Q: The binder covers a patch of a glutaredoxin-like protein from Columba livia, where loops and short stretches of helix present prolines, tyrosines and a few charged side chains.

The target is: MVLCFLSRTLQLGRYSCSPLGRHLCSTSTNKPVLTLFTKKPCPLCDEAMEVLEPYKKRFVLQEVDITLPENSAWYDKYKYDIPVFHLNGKFLMKHQVDIQKFEDQLMKLELQDDGNQ

The starting binder, 75 residues long, is: SNKEIRRVLYYLANYYHGEAEEVPGEPYKYVLEIDIKYLSAFIEEIKEEPYIRIIKIERISENRVRLFVEGIPEQ

Folding the sequences together gives this model.
């Protein structure tokens, strides 16, 4: 049934049970956050984001520019590692996209979210 | 060390979608090729490295530059 992916509320009507918004219904807020540590210019970041383009609806992108003064600790840590990706705050990959690892981790998080229903 | 300089230079070449090569038989000497549009960014990054110096920059085509880069052996 097509309700399988957001199902639980679809057949109950589209009027959201907003208030219960219950966090079991917070699927829109359940997208993992992909953090890109970057700087400008970053041609390698541009390439990485092209590889990730097919997945952009399955995560929220957060960019952290390591050259900003407030990010000096990240600059010291990642200066010669950019681009660096964290997924939900945990280091995932660097330099180039490891699409297999990304997809595996993304699927694990999505299944975990389904299991949390 | 030459190993560390190599890591930095090869990383930077890859970062800018360019190429880097250690000069055969001459440790601490490197040749890089990058798109000229990234030249100023590359120079700014190298200025942060006290043990790496740009010796010469050649324009090899309309859009490409070749950089001769040397490391300074640690004392």
């Amino acid at each position: 049934m097509v309700l399988c992916f957001l199902s639980r509320t679809l057949q109950l009507g589209r009027y959201s049970c907003s208030p219960l918004g219950r966090h079991l219904c917070s699927t829109s807020t359940n997208k993992p956050v992909l953090t890109l540590f970057t700087k400008k210019p970053c041609p390698l970041c541009d390439e990485a984001m092209e590889v990730l383009e097919p997945y952009k609806k399955r995560f929220v992108l957060q960019e952290v520019d390591i050259t900003l003064p407030e990010n000096s600790a990240w600059y010291d840590k990642y200066k010669y590692d950019i681009p660096v990706f964290h997924l939900n705050g945990k280091f995932l990959m660097k330099h180039q996209v490891d699409i297999q690892k990304f997809e595996d981790q993304l699927m694990k998080l999505e299944l975990q979210d389904d299991g949390n229903q | 060390s030459n190993k560390e300089i190599r890591r930095v230079l090869y990383y930077l070449a890859n970062y800018y979608h360019g190429e880097a090569e250690e000069v055969p038989g001459e440790p601490y000497k490197y040749v890089l090729e990058i798109d000229i549009k990234y030249l100023s960014a590359f120079i700014e990054e190298i200025k942060e490295e006290p043990y790496i110096r740009i010796i010469k920059i050649e324009r090899i085509s309309e859009n490409r530059v070749r950089l001769f880069v040397e490391g300074i052996p640690e004392q």

How do they meet?

A: Every structure and outcome here is predicted, with no binding measured. The binder's first helix lies against target Pro43, Tyr80 and Ile82, while its second helix and the following loop reach Lys39, Pro41, Tyr75 and Lys79. Each swap is made on the best design so far, called the template.

Q: How does the binder swap Y15D alter the interaction?

A: It is predicted to be greatly diminished. Tyr15, in the first helix, rests against target Lys39, Pro41, Cys42, Pro43 and Ile82. Aspartate yields no reliable pose, probably because this largely nonpolar site cannot compensate a buried charge.

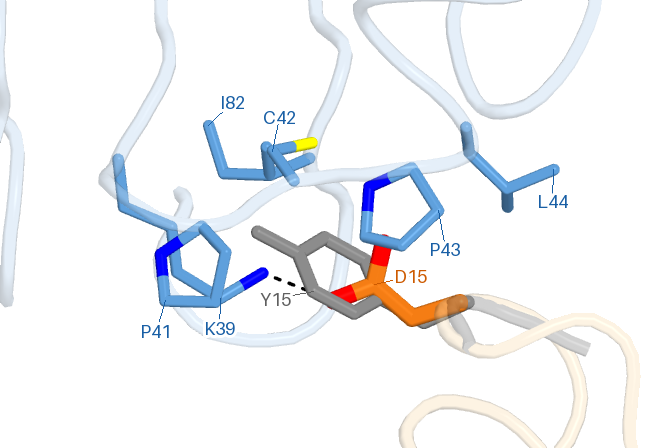
Y15D near target Lys39, Pro43 and Ile82, with the old side chain gray, the new one orange and target residues blue. Here and below, any dashes link polar atoms that lie close in one sampled model; the text goes by what most predictions agree on, which may be fewer bonds.

Q: Give me a call on A41L: keep, cut, or indifferent?

A: Cut; predicted binding worsens. Leucine touches target Pro41 just as alanine does from the second helix, but binder His17 loses its hydrogen bond to the backbone of target Pro43. The extra bulk may nudge the binder out of position.

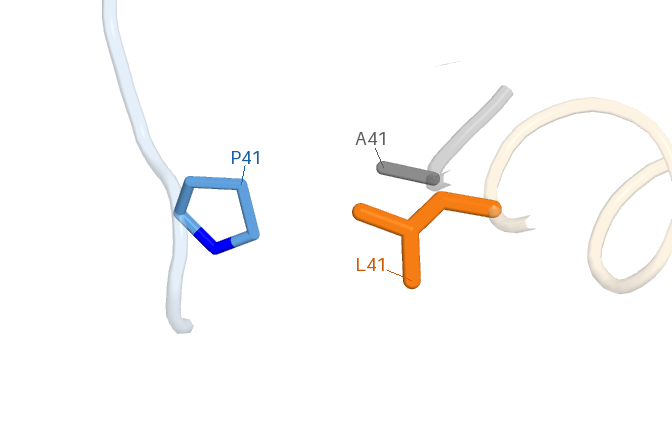
A41L beside target Pro41.

Q: Is the E49F variant a stronger binder?

A: No, it is predicted to be far weaker. Glu49, in the loop after the second helix, forms a salt bridge with target Lys79 and a hydrogen bond with Tyr80. Phenylalanine can make neither, and no dependable pose emerges.

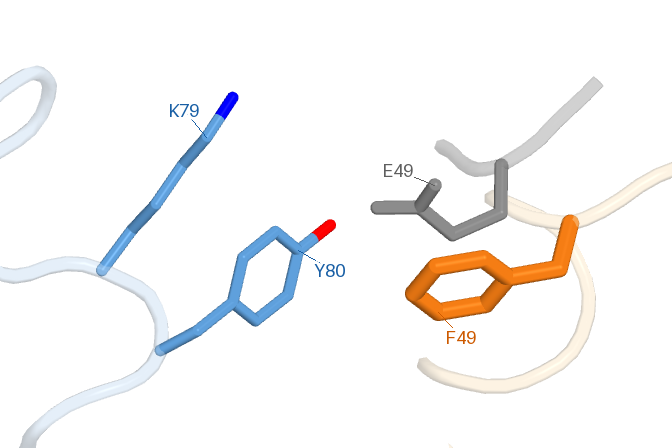
E49F beside target Lys79 and Tyr80.

Q: Does the E45D variant bind less well than the template?

A: No, it is modelled to bind better, and joins the template. Both acids form a salt bridge from the second helix to target Lys39, so the contacts don't explain the gain. The shorter side chain may give up less freedom on binding.

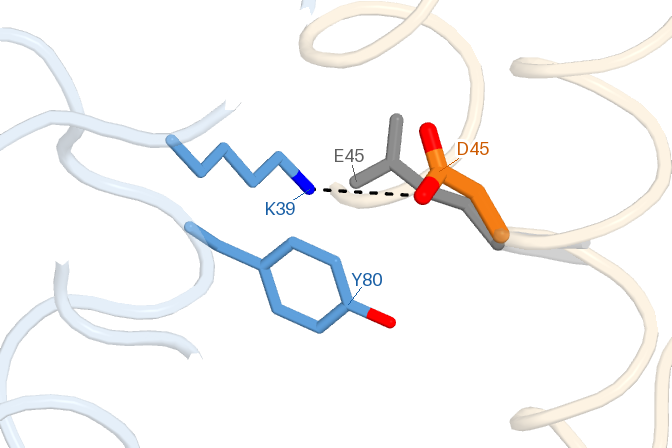
E45D near target Lys39 and Tyr80.

Q: What does Y15L do to the interaction?

A: The prediction is that it enhances it, so Leu15 is carried forward. Leucine gives up most of tyrosine's contacts, including a hydrogen bond to the backbone of target Pro41, but still touches Ile82 and makes a backbone hydrogen bond with Leu44. Binder Tyr16 and His17 gain hydrogen bonds to target Lys39 and Glu47 respectively, although Glu49 loses its salt bridge. The smaller side chain plausibly lets its neighbors settle in.

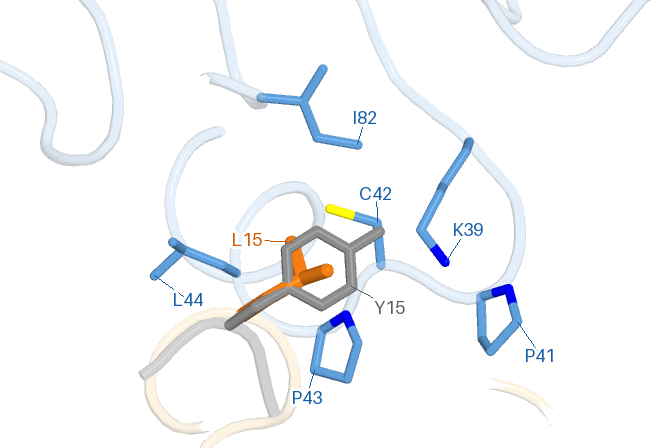
Y15L among target Lys39, Pro41, Leu44 and Ile82.

Q: Keep, cut, or indifferent on L15F?

A: Cut; computed binding worsens. Phenylalanine reaches target Lys39, Cys42 and Pro43, but binder Tyr16 loses its hydrogen bond to Lys39, and His17 no longer rests on target Glu47. Like tyrosine, it touches more than leucine yet fares worse, suggesting that a ring crowds this spot.

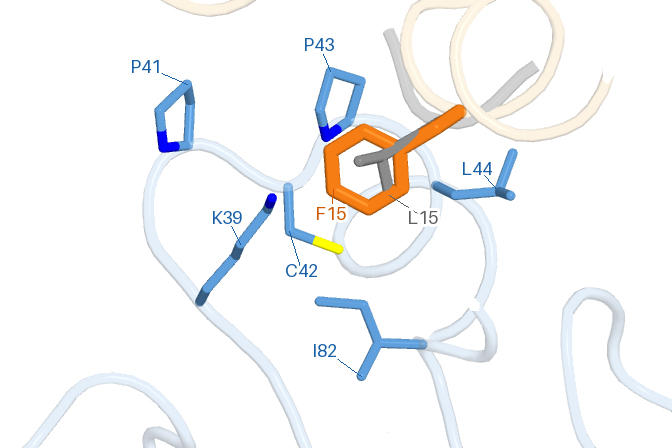
L15F among target Lys39, Cys42, Pro43 and Ile82.

Q: Does E49Y make a stronger binder?

A: No, a much weaker one is predicted. Tyrosine still lies against target Tyr80 but loses glutamate's hydrogen bond to it. The template already lacks the Lys79 salt bridge, so both aromatic results may reflect the lost hydrogen bond or an awkward fit for a ring.

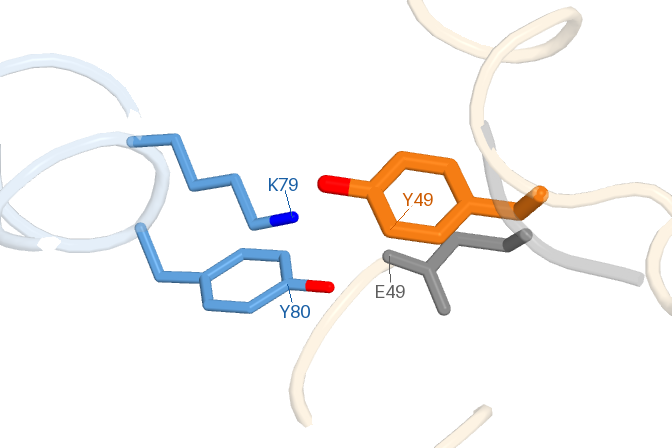
E49Y beside target Lys79 and Tyr80.

Q: Does D45E bind less well than the template?

A: Yes, far less well in the prediction. The salt bridge to target Lys39 survives, but binder Tyr16 loses its hydrogen bond to that lysine. This reversal costs more than the original swap gained, perhaps because, with Leu15 present, aspartate positions Lys39 to serve both partners.

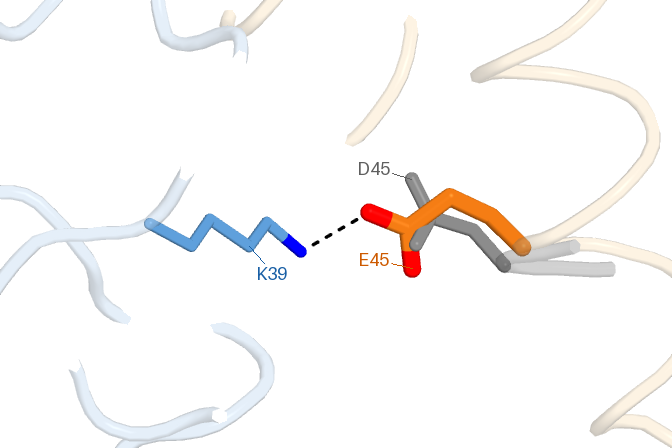
D45E beside target Lys39.

Q: How does D45Y change the interaction?

A: It is expected to diminish it. Tyrosine trades the salt bridge for contact with target Lys39 and Tyr80 and a hydrogen bond to the backbone of Lys79. Binder Glu49 regains its salt bridge and Leu15 reaches target Cys42, but His17 leaves target Leu44 and Tyr16 again loses its bond to Lys39. The new contacts apparently only soften the loss.

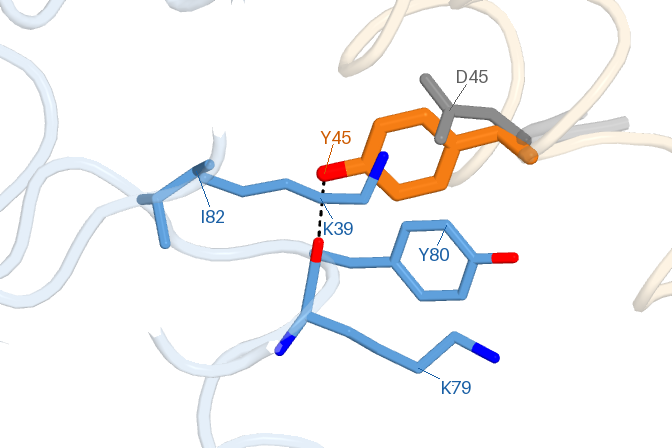
D45Y near target Lys39, Lys79 and Tyr80.

Q: What is your call on H17R?

A: Keep; predicted binding improves, and Arg17 enters the template. From the loop after the first helix, histidine hydrogen-bonds to target Glu47 and the backbone of Pro43. Arginine drops the backbone bond but forms a salt bridge with Glu47, still lying along Pro43 and Leu44. Binder Glu49 also recovers its bridge to target Lys79. A full positive charge likely suits the neighboring acid better.

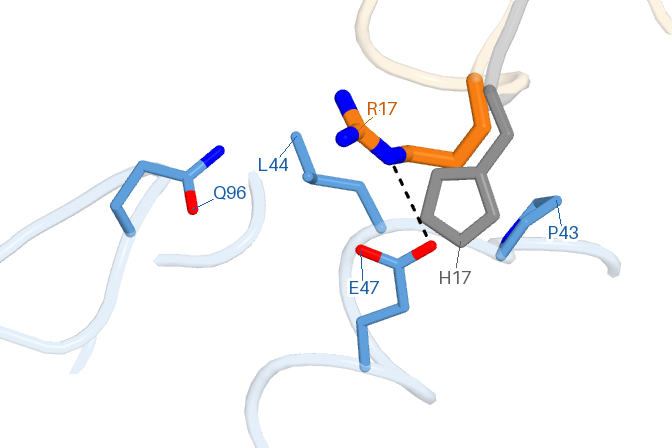
H17R near target Pro43, Leu44 and Glu47.

Q: Is the Y38H variant a stronger binder?

A: No, it is modelled as weaker. Tyr38, in the second helix, covers target Pro41 and Pro43, whereas histidine reaches only Pro43. Aromatic faces pack well against proline, and the smaller, more polar ring probably covers too little.

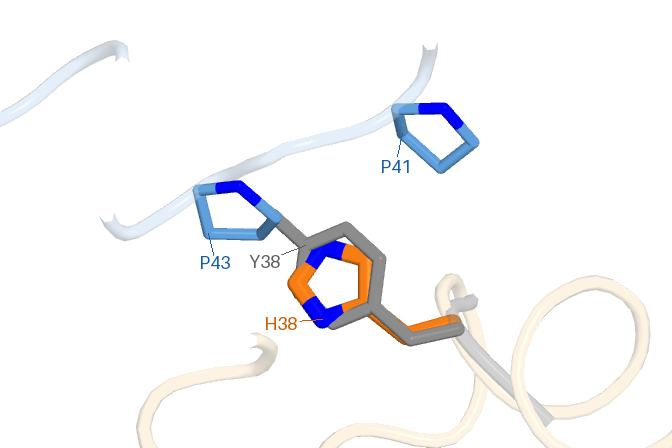
Y38H beside target Pro41 and Pro43.

Q: Does the Y16A variant bind less well than the template?

A: Yes, it is predicted to bind much less well. Tyr16, in the first helix, lies on target Pro43 and hydrogen-bonds to Lys39. Alanine has neither ring nor hydroxyl, which may be why no trustworthy pose is found.

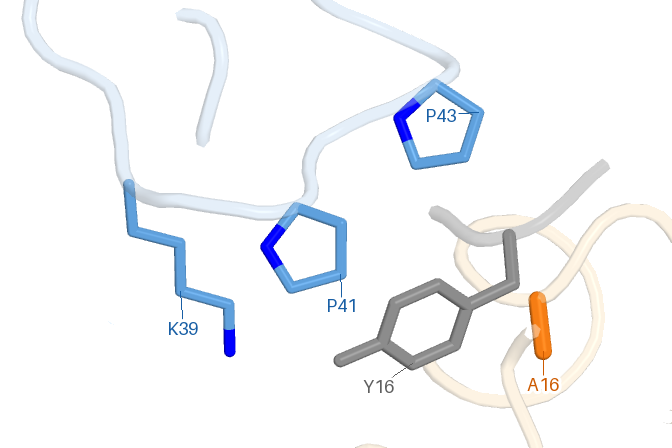
Y16A near target Lys39, Pro41 and Pro43.

Q: How does L15D affect the interaction?

A: The computed interaction is sharply diminished. Leucine's nonpolar contact with target Ile82 gives way to a charge, and again there is no reliable pose. Shrinking this side chain seems useful only if it stays hydrophobic.

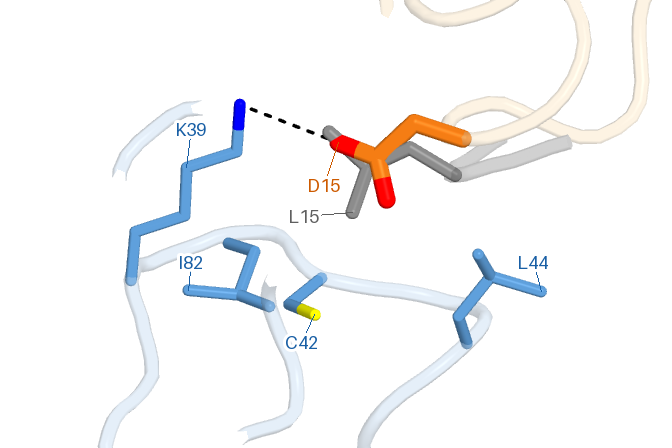
L15D near target Cys42, Leu44 and Ile82.

Q: Keep, cut, or indifferent on Y16W?

A: Cut; predicted binding worsens greatly. Tryptophan touches target Lys39, Pro41 and Pro43 but loses the hydrogen bond to Lys39. Binder Arg17 no longer rests on target Glu47, Tyr38 leaves Pro41, and Glu48 loses its bond to Tyr75. Taken with alanine, this suggests that the site needs tyrosine's size and hydroxyl.

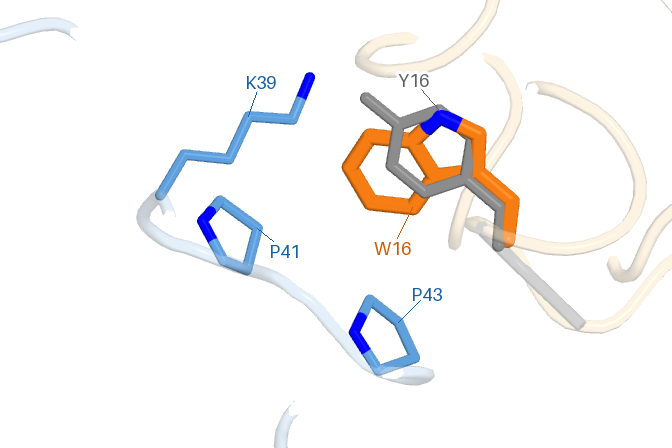
Y16W near target Lys39, Pro41 and Pro43.

Q: Does A41Y give a stronger binder?

A: No, the prediction is a weaker one. Tyrosine, like alanine, contacts only target Pro41, and a new salt bridge between binder Arg7 and target Asp81 does not make up the difference. As with leucine, there may be too little room.

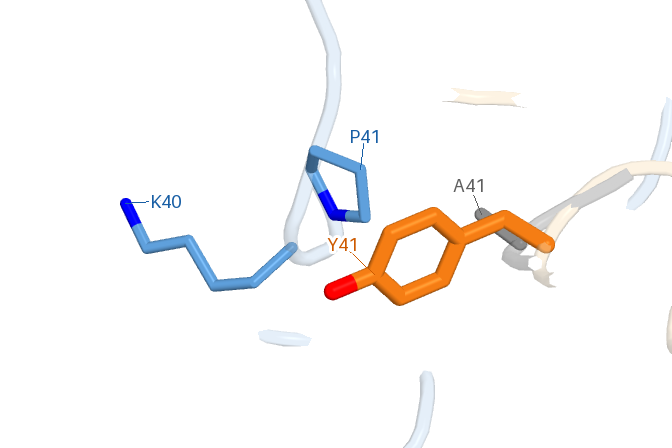
A41Y beside target Lys40 and Pro41.

Q: Does E48V bind less well than the template?

A: No, it is expected to bind about as well, and the template keeps Glu48. From the second helix, glutamate hydrogen-bonds to target Tyr75, while valine only grazes Tyr75 and Tyr80. That bond apparently contributes little.

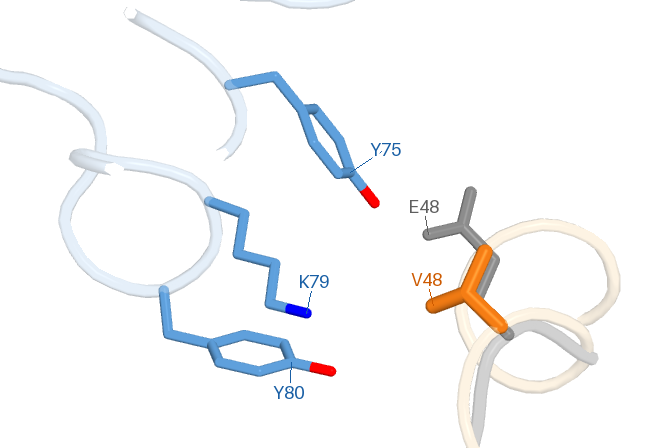
E48V near target Tyr75, Lys79 and Tyr80.

Q: Which design comes out best overall?

A: The one carrying Y15L+H17R+E45D, which is predicted to bind far better than the start, with a confidently modelled interface.

Its sequence is: SNKEIRRVLYYLANLYRGEAEEVPGEPYKYVLEIDIKYLSAFIEDIKEEPYIRIIKIERISENRVRLFVEGIPEQ

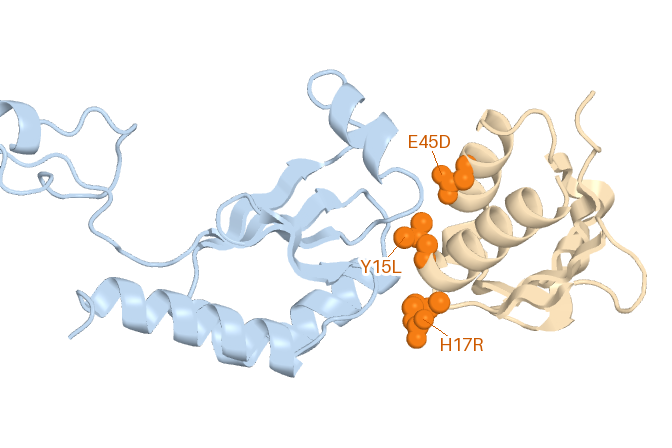
The whole final complex, with the target pale blue, the binder pale orange and the side chains that differ from the start as orange spheres.

Q: What does this target want from a binder?

A: The predictions favor a medium-sized aliphatic side chain, leucine, at binder position 15 against target Ile82, and tyrosines at 16 and 38 over the target's prolines. Around these they favor matched polar partners: Asp45 sharing target Lys39 with Tyr16, Arg17 facing target Glu47, and Glu49 meeting target Lys79 and Tyr80. Binder Val8 and Tyr11 also lie on Tyr80, but no trial tests them. Position 41 does best small, while 48 tolerates valine.

The predictions disfavor an acid or a ring at 15, alanine or tryptophan at 16, histidine at 38, bulk at 41, longer side chains at 45 and aromatics at 49. They tend to reward a side chain that leaves its neighbors' bonds intact over one that simply touches more of the target.